Reading an antibody interface on an XRE family regulator

An arginine stands amid small and hydrophobic residues on a helix of our target, a DNA-binding XRE family transcriptional regulator from an unclassified Frondihabitans. The binder is an antibody Fv, with heavy (HC) and light (LC) chains each numbered sequentially. Every structure and binding verdict here comes from computation, not measurement.

Target sequence, possibly a single domain: MTATNEPNLDALRGATVSLRVARGLSVDDLHTRSGIARSMLFRIENGSATGSLVTWFRIAQALEVPLSDLVQHLESPR

Starting binder: VH: EVQLVQSGAEVKKPGESLKISCKGSGYSSDWELIGWVRQMPGKGLEWMGIILPPFSAPRYSPSFQGQVTISADKSISTAYLQWSSLKASDTAMYYCARLEVRDDLLVFIIWGQGTMVTVSS VL: DIQMTQSPSTLSASVGDRVTITCRASQSVGDLLAWYQQRPGKAPKLLIYKVGNLDSGVPSRFSGSGSGTEFTLTISSLQPDDFATYYCQHFYSSSPVKTFGQGTKVEIK

In silico complex, binder last:
Amino acid sequence: MTATNEPNLDALRGATVSLRVARGLSVDDLHTRSGIARSMLFRIENGSATGSLVTWFRIAQALEVPLSDLVQHLESPR
Amino acid sequence: EVQLVQSGAEVKKPGESLKISCKGSGYSSDWELIGWVRQMPGKGLEWMGIILPPFSAPRYSPSFQGQVTISADKSISTAYLQWSSLKASDTAMYYCARLEVRDDLLVFIIWGQGTMVTVSS
Amino acid sequence: DIQMTQSPSTLSASVGDRVTITCRASQSVGDLLAWYQQRPGKAPKLLIYKVGNLDSGVPSRFSGSGSGTEFTLTISSLQPDDFATYYCQHFYSSSPVKTFGQGTKVEIK
């Protein structure tokens, strides 16, 4: 049985939260900067929603990093 | 097992510069949030600031903004705390710690052993 | 800014005593409060997170309670290793400002 090739969503979420904290931003600050509803941001950060590519692009913009810096974590070893 | 190992104790004179280190070892993630905490002799814990090493853009407590420099070298899993000109009042124990989110609470989960810095004439 | 105030500052107790330490926040912090233990000459150690959740390896004689602005740490039967300084701490993940309580030293009577 081969190992799963599933994306590492936990690493992506962890990286996102870590960067938000490092920038000193609240979830409300992300809402203001990104235009994404607070409830959606909460669900993305806790794992109950996956988020669209457009959603992740807006999150990356709000965090002032290229989208590639966030999504590279999808390929992190588990 | 993740560990944080800090550089050794320092004895310095006022006006000298100093850079102390905090190196991560064991299983590590690419993005580890590292904080620095000061403890003056006989006093409590004071957070100084945090850094996410890949992004070398630290955040400081208002009390420490402009007083110290926090930096990192992600290639060697090391965070730094630096003074350009030490004062006697900088005499303290300095800890680094790894932070994690536990149910929206950010906690210091792993602590380094501490670096004693003594600044005296 | 949210300030955390602990009481008492120092507490004298004997092995076997029940010890209660209080932490008050200047504004509501909900249940986002942690407790740390620092034994003499050692680095701090996480004890309890989110009010009442024991960190791995923490003995069951430790417990936490409270909400909003007032929180307590209780040691049901004090042991020799429990003579230490205890700190409460709030660090909400969305806030850049973090404050420890000033500490409560538990000393041998």

Each mutant is built on and compared with the parent sequence, the best design so far.

1. HC Leu52 in CDR-H2 rests on target Ser18, Leu19 and Ala22, while the LC Ser93 backbone in CDR-L3 hydrogen-bonds to target Arg20. What do HC Leu52His and LC Ser93Asp do together? Prediction: the mutant ranks lower, with no reliable pose. Both mutations add polarity, but their effects cannot be separated here.

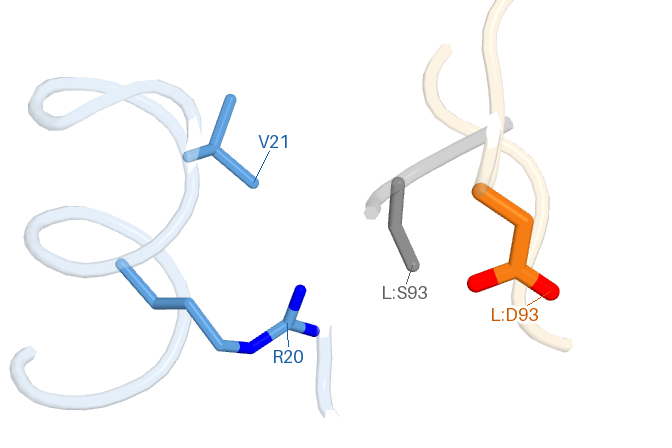
LC Ser93Asp overlaid on the parent's pose near target Arg20 and Val21, with the old side chain gray, the new orange and the target blue. Each close-up shows one of several predicted models, with close polar atoms joined by dashes; the discussion ignores those that don't recur across predictions.

2. HC Asp30 in CDR-H1 grazes target Ser76, and HC Val101 in CDR-H3 lies against target Val17. How do HC Asp30Thr and Val101Asn fare? Prediction: affinity rises, and this becomes the parent sequence. HC Asn101 still meets Val17, HC Thr30 has no stable contact, and HC Arg59 leaves target Arg23. These contacts do not explain the gain.

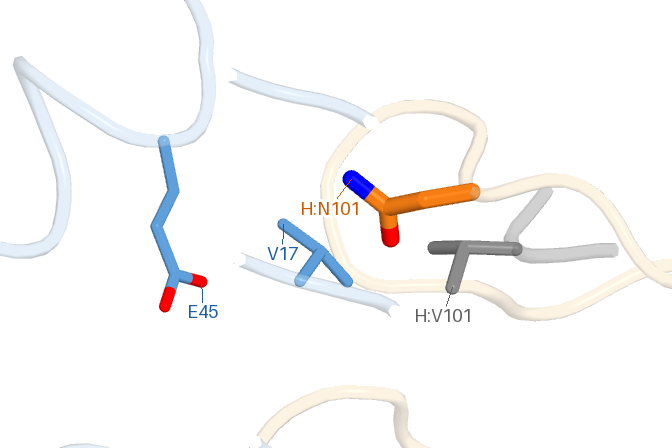
HC Val101Asn with target Val17 and Glu45.

3. LC Ser94 in CDR-L3 brushes target Arg20, Leu25 and Ser26. What follows from LC Ser94Phe? Prediction: it is a poorer binder and cannot be placed with confidence. The ring may be too bulky for this spot.

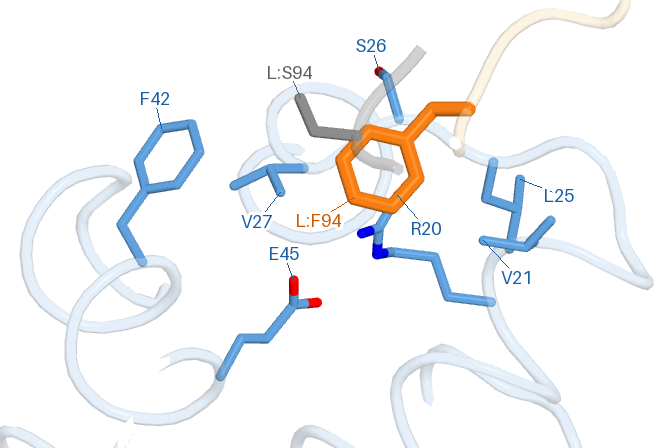
LC Ser94Phe overlaid on the parent's pose near target Arg20, Leu25, Ser26 and Val27.

4. HC Ala57 in CDR-H2 just reaches target Ala22, and HC Asp103 in CDR-H3 skims target Asn46. What about HC Ala57Thr with Asp103Pro? Prediction: the pair is damaging, and the pose is uncertain. Proline could distort CDR-H3, though threonine may share the blame.

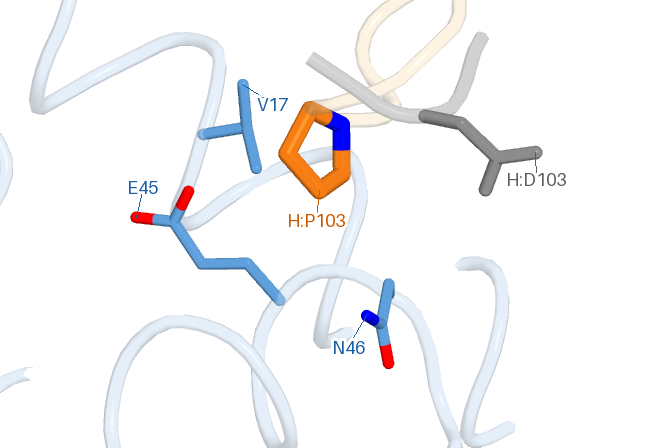
HC Asp103Pro overlaid on the parent's pose near target Val17, Glu45 and Asn46.

5. HC Leu33 in CDR-H1 covers target Ser18, Val21 and Ala22, while HC Arg59 in CDR-H2 meets target Ala22 and Gly24. What happens with HC Leu33His and Arg59Gln? Prediction: affinity falls sharply, and no dependable pose emerges. A polar ring may fit badly against this mostly nonpolar helix face, but the arginine is lost too.

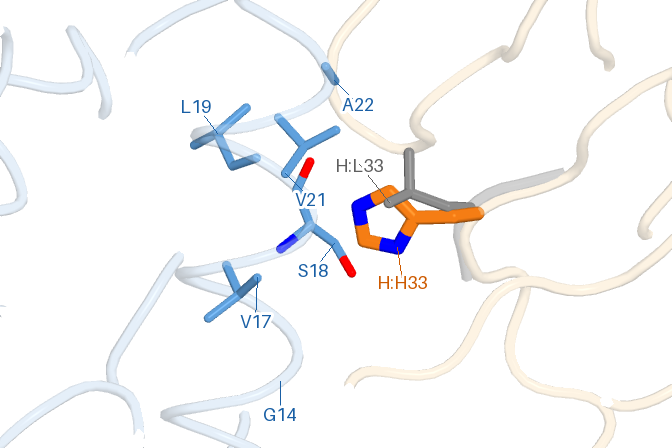
HC Leu33His overlaid on the parent's pose near target Ser18, Val21 and Ala22.

6. LC Val29 in CDR-L1 makes no lasting target contact, and LC Ser93 now only grazes target Arg20 and Val21. How does LC Val29Ile with Ser93Asp compare? Prediction: it ranks lower. Yet LC Asp93 forms a salt bridge with Arg20 and leans on Val21, and HC Asp104 no longer sits near the like charge of target Glu45. LC Ile29 stays off the target. Attractive contacts can mislead: perhaps stripping water from the aspartate costs more than the bridge repays.

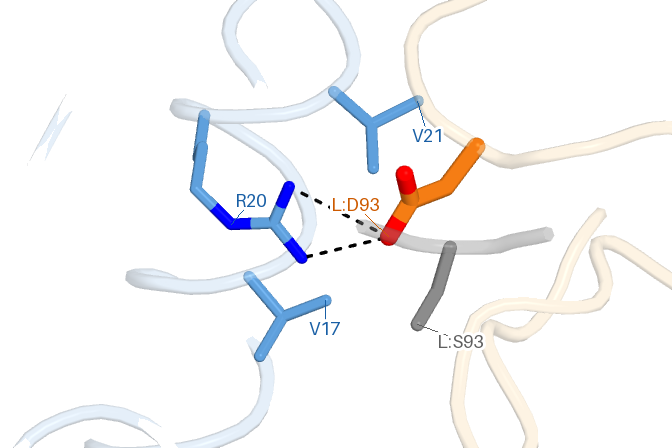
LC Ser93Asp with target Val17, Arg20 and Val21.

7. LC Pro96 in CDR-L3 has no consistent hold on the target. What does LC Pro96Leu change? Prediction: the mutation is advantageous and joins the parent sequence. Leucine reaches target Val21, Gly24 and Leu25, probably burying nonpolar surface where the helix gives way to a loop.

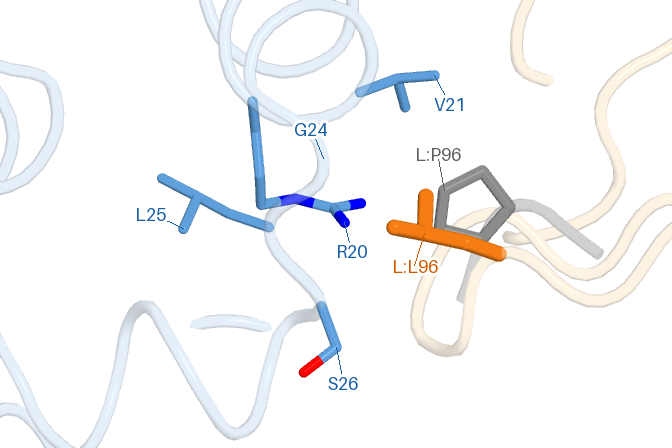
LC Pro96Leu with target Val21, Gly24 and Leu25.

8. HC Leu33 still covers target Ser18, Val21 and Ala22, and HC Asp104 in CDR-H3 lightly touches target Phe42. What comes of HC Leu33Phe with Asp104Tyr? Prediction: the complex is strongly destabilized, with no trustworthy pose. Phenylalanine is nonpolar, so ring shape may be the trouble at HC 33, though tyrosine could contribute.

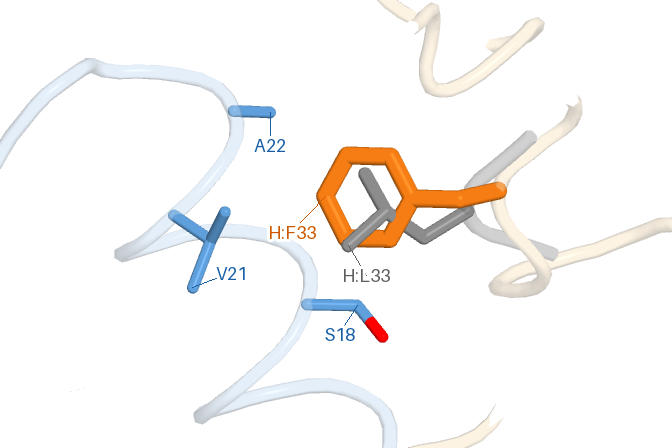
HC Leu33Phe with target Ser18, Val21 and Ala22.

9. In this parent sequence, the LC Ser93 backbone hydrogen-bonds to target Arg20. What does LC Ser93Asp do alone? Prediction: it is a far poorer binder, lacking a convincing pose. Aspartate is sufficient for the loss here, possibly because its charge is hard to accommodate beside target Val21.

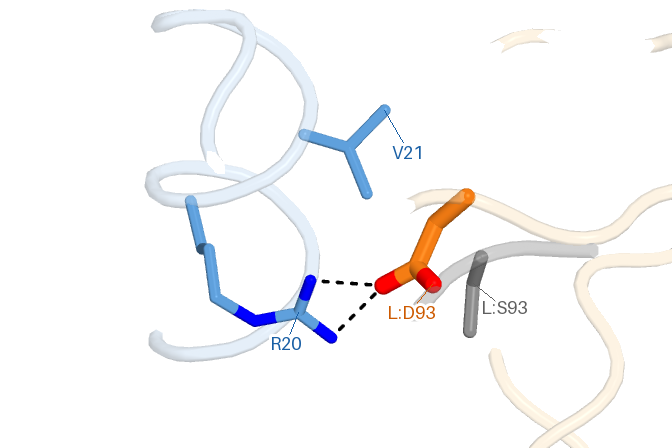
LC Ser93Asp with target Arg20 and Val21.

10. HC Leu52 rests on target Ser18, Leu19 and Ala22, and LC Ser93 bonds to target Arg20. How do HC Leu52Ile and LC Ser93Arg fare? Prediction: the mutant ranks much lower, its pose unresolved. Isoleucine branches closer to the backbone and may fit poorly, while arginine could repel Arg20. Either might be responsible.

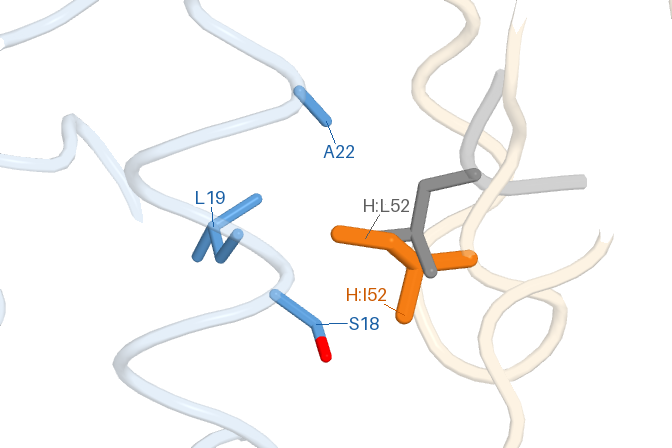
HC Leu52Ile with target Ser18, Leu19 and Ala22.

11. HC Leu33 lies over target Ser18, Val21 and Ala22, while LC Ser95 in CDR-L3 skims target Ser26. What about HC Leu33Tyr with LC Ser95Thr? Prediction: the pair is severely damaging and yields no reliable pose. Histidine, phenylalanine and tyrosine at HC 33 all accompany large losses, suggesting little room for a ring, although none is tested alone.

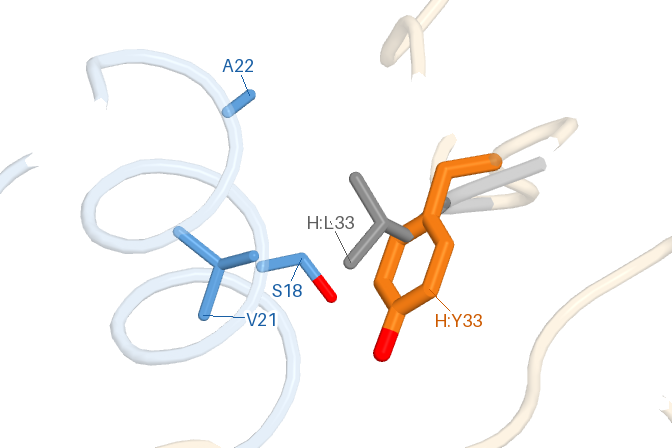
HC Leu33Tyr with target Ser18, Val21 and Ala22.

12. LC Ser94 now shares a backbone-to-backbone hydrogen bond with target Val27 and nestles against Val27 and Phe42; LC Ser95 skims target Ser26. What follows from LC Ser94Thr and Ser95Ile? Prediction: affinity falls. LC Thr94 still touches Val27 but loses the bond and Phe42, LC Ile95 only grazes Ser26, and HC Arg59 regains target Arg23. Branched side chains may shift the loop out of register.

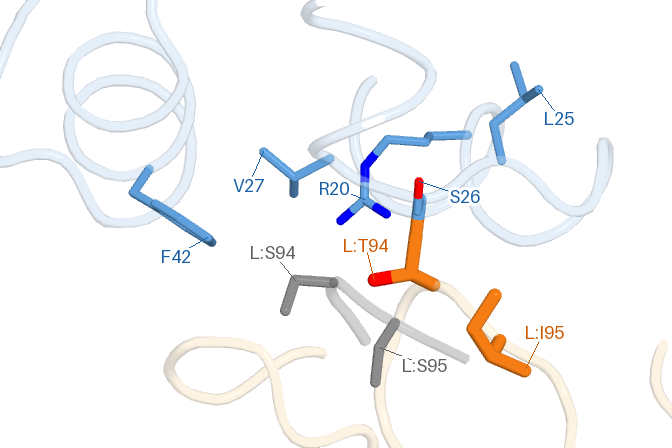
LC Ser94Thr and Ser95Ile with target Ser26, Val27 and Phe42.

13. HC Trp31 in CDR-H1 spans target Ala15, Leu19, Asp69, Leu70 and His73, whereas HC Asp104 brushes target Phe42. What is the net effect of HC Trp31Leu and Asp104Tyr? Prediction: the mutant is a poorer binder. HC Leu31 keeps only Ala15 and His73. HC Tyr104 lies against target Phe42 and Asn46, hydrogen-bonding to the former's backbone and to the latter, and HC Arg59 reaches target Arg23. Losing tryptophan's broad coverage probably outweighs these additions.

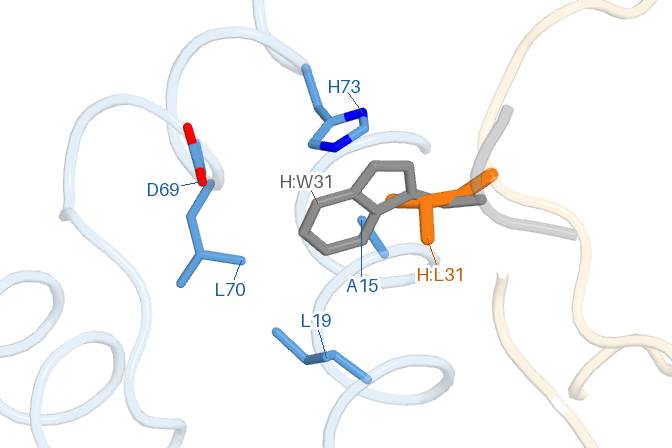
HC Trp31Leu with target Ala15, Leu19, Asp69, Leu70 and His73.

14. LC Ser94 holds target Val27 and Phe42, and LC Leu96 covers target Val21, Gly24 and Leu25. How do LC Ser94Met and Leu96Ile compare? Prediction: they destabilize the complex. Methionine meets target Ser26 and Val27 without the backbone bond, and isoleucine merely brushes Val21 and Gly24. Shape seems to matter beyond hydrophobicity.

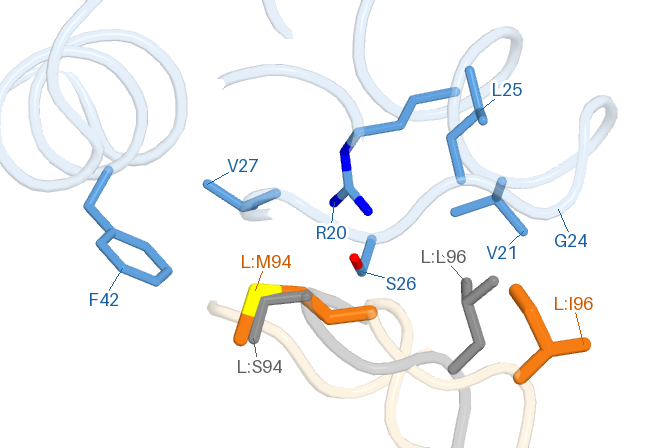
LC Ser94Met and Leu96Ile with target Val21, Gly24, Ser26 and Val27.

15. LC Tyr92 in CDR-L3 grazes target Phe42, near the hold of LC Ser94 on target Val27. What happens with LC Tyr92Ile and Ser94Gly? Prediction: the mutant ranks lower. LC Ile92 has no steady partner, LC Gly94 only skims target Gly24, and LC Leu96 loses its packing, though HC Arg59 gains target Arg23. Glycine's flexibility may unsettle the loop.

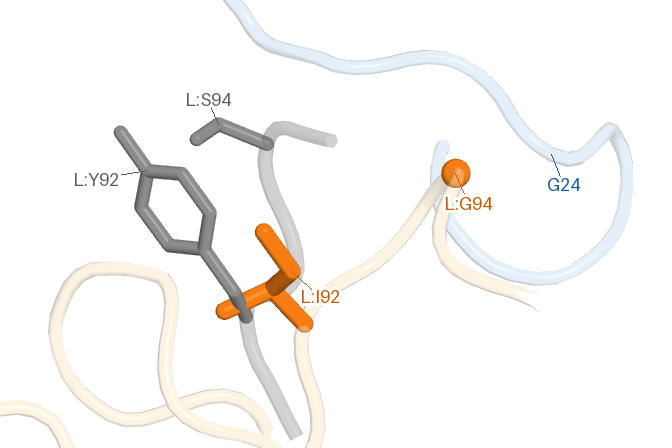
LC Ser94Gly and Tyr92Ile near target Gly24, with the parent overlaid on the mutant's pose.

16. HC Leu52 still rests on target Ser18, Leu19 and Ala22. What does HC Leu52His do by itself? Prediction: affinity falls steeply, and the pose is uncertain. This patch probably needs both leucine's shape and its nonpolar character.

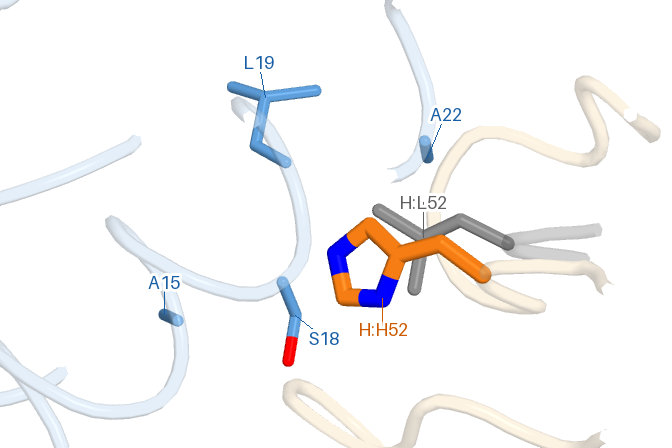
HC Leu52His with target Ala15, Ser18, Leu19 and Ala22.

17. HC Leu52 occupies that same patch, and LC Ser94 bonds to target Val27. What comes of HC Leu52Asp with LC Ser94Gln? Prediction: this is a much poorer binder with no credible pose. Burying a charge against target Leu19 is likely costly, and glutamine may crowd CDR-L3.

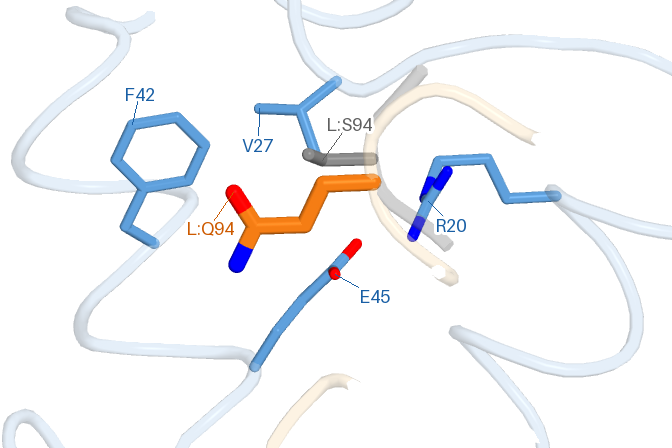
LC Ser94Gln with target Arg20, Val27, Phe42 and Glu45.

18. HC Ala57 just reaches target Ala22, and its CDR-H2 neighbor HC Pro58 makes no stable target contact. How do HC Ala57Leu and Pro58Ser fare? Prediction: the pair strongly stabilizes the complex and is kept. HC Leu57 settles on target Ala22 and Arg23, HC Ser58 stays off the target, and the HC Trp31 backbone gains a hydrogen bond to target Ser18. Leucine may extend the nonpolar contact while serine relaxes the loop, but neither is tested alone.

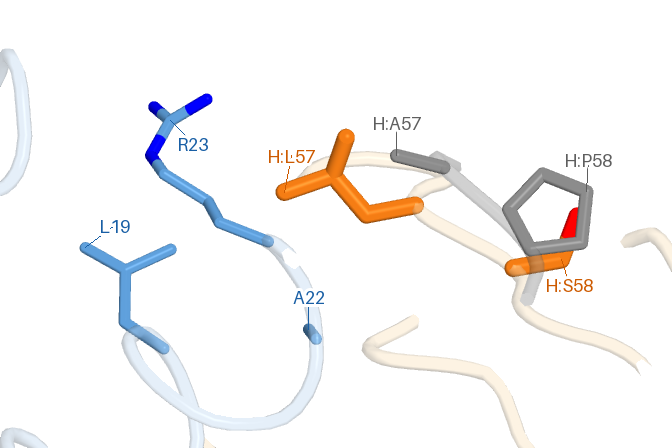
HC Ala57Leu and Pro58Ser with target Leu19, Ala22 and Arg23.

This last mutant is the best overall, a far better predicted binder than the start, with a confidently modelled interface. It carries HC Asp30Thr, Ala57Leu, Pro58Ser and Val101Asn, plus LC Pro96Leu.

Final binder: VH: EVQLVQSGAEVKKPGESLKISCKGSGYSSTWELIGWVRQMPGKGLEWMGIILPPFSLSRYSPSFQGQVTISADKSISTAYLQWSSLKASDTAMYYCARLENRDDLLVFIIWGQGTMVTVSS VL: DIQMTQSPSTLSASVGDRVTITCRASQSVGDLLAWYQQRPGKAPKLLIYKVGNLDSGVPSRFSGSGSGTEFTLTISSLQPDDFATYYCQHFYSSSLVKTFGQGTKVEIK

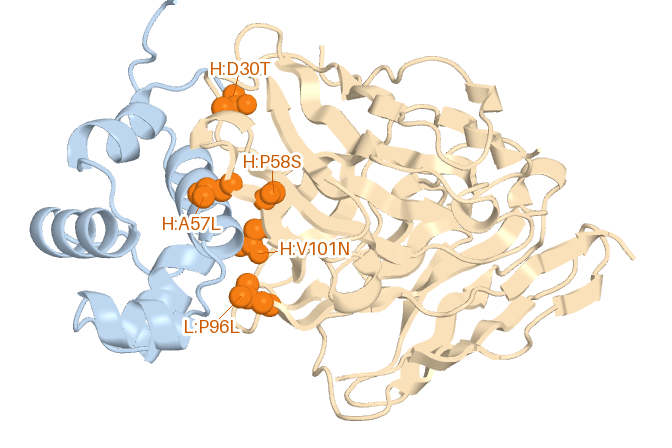
The final complex, with the target pale blue, the binder pale orange and the changed side chains as orange spheres.

The predictions favor a close, mostly nonpolar fit along the target helix from Ala15 to Arg23. Leucines at HC 33, 52, 57 and 106 line that helix, and LC Leu96 extends the cover to target Gly24 and Leu25. HC Trp31 bridges to the target helix bearing Leu70 and His73, with HC Phe55 on target Leu19 and Val65. Small serines suit LC 93 and 94, whose backbones bond to target Arg20 and Val27.

The predictions disfavor histidine at HC 52 and aspartate at LC 93, even with target Arg20 nearby, as well as phenylalanine at LC 94. Paired mutations also caution against rings at HC 33, a smaller residue at HC 31, other replacements of LC Ser94, and treating isoleucine as interchangeable with leucine at HC 52 or LC 96.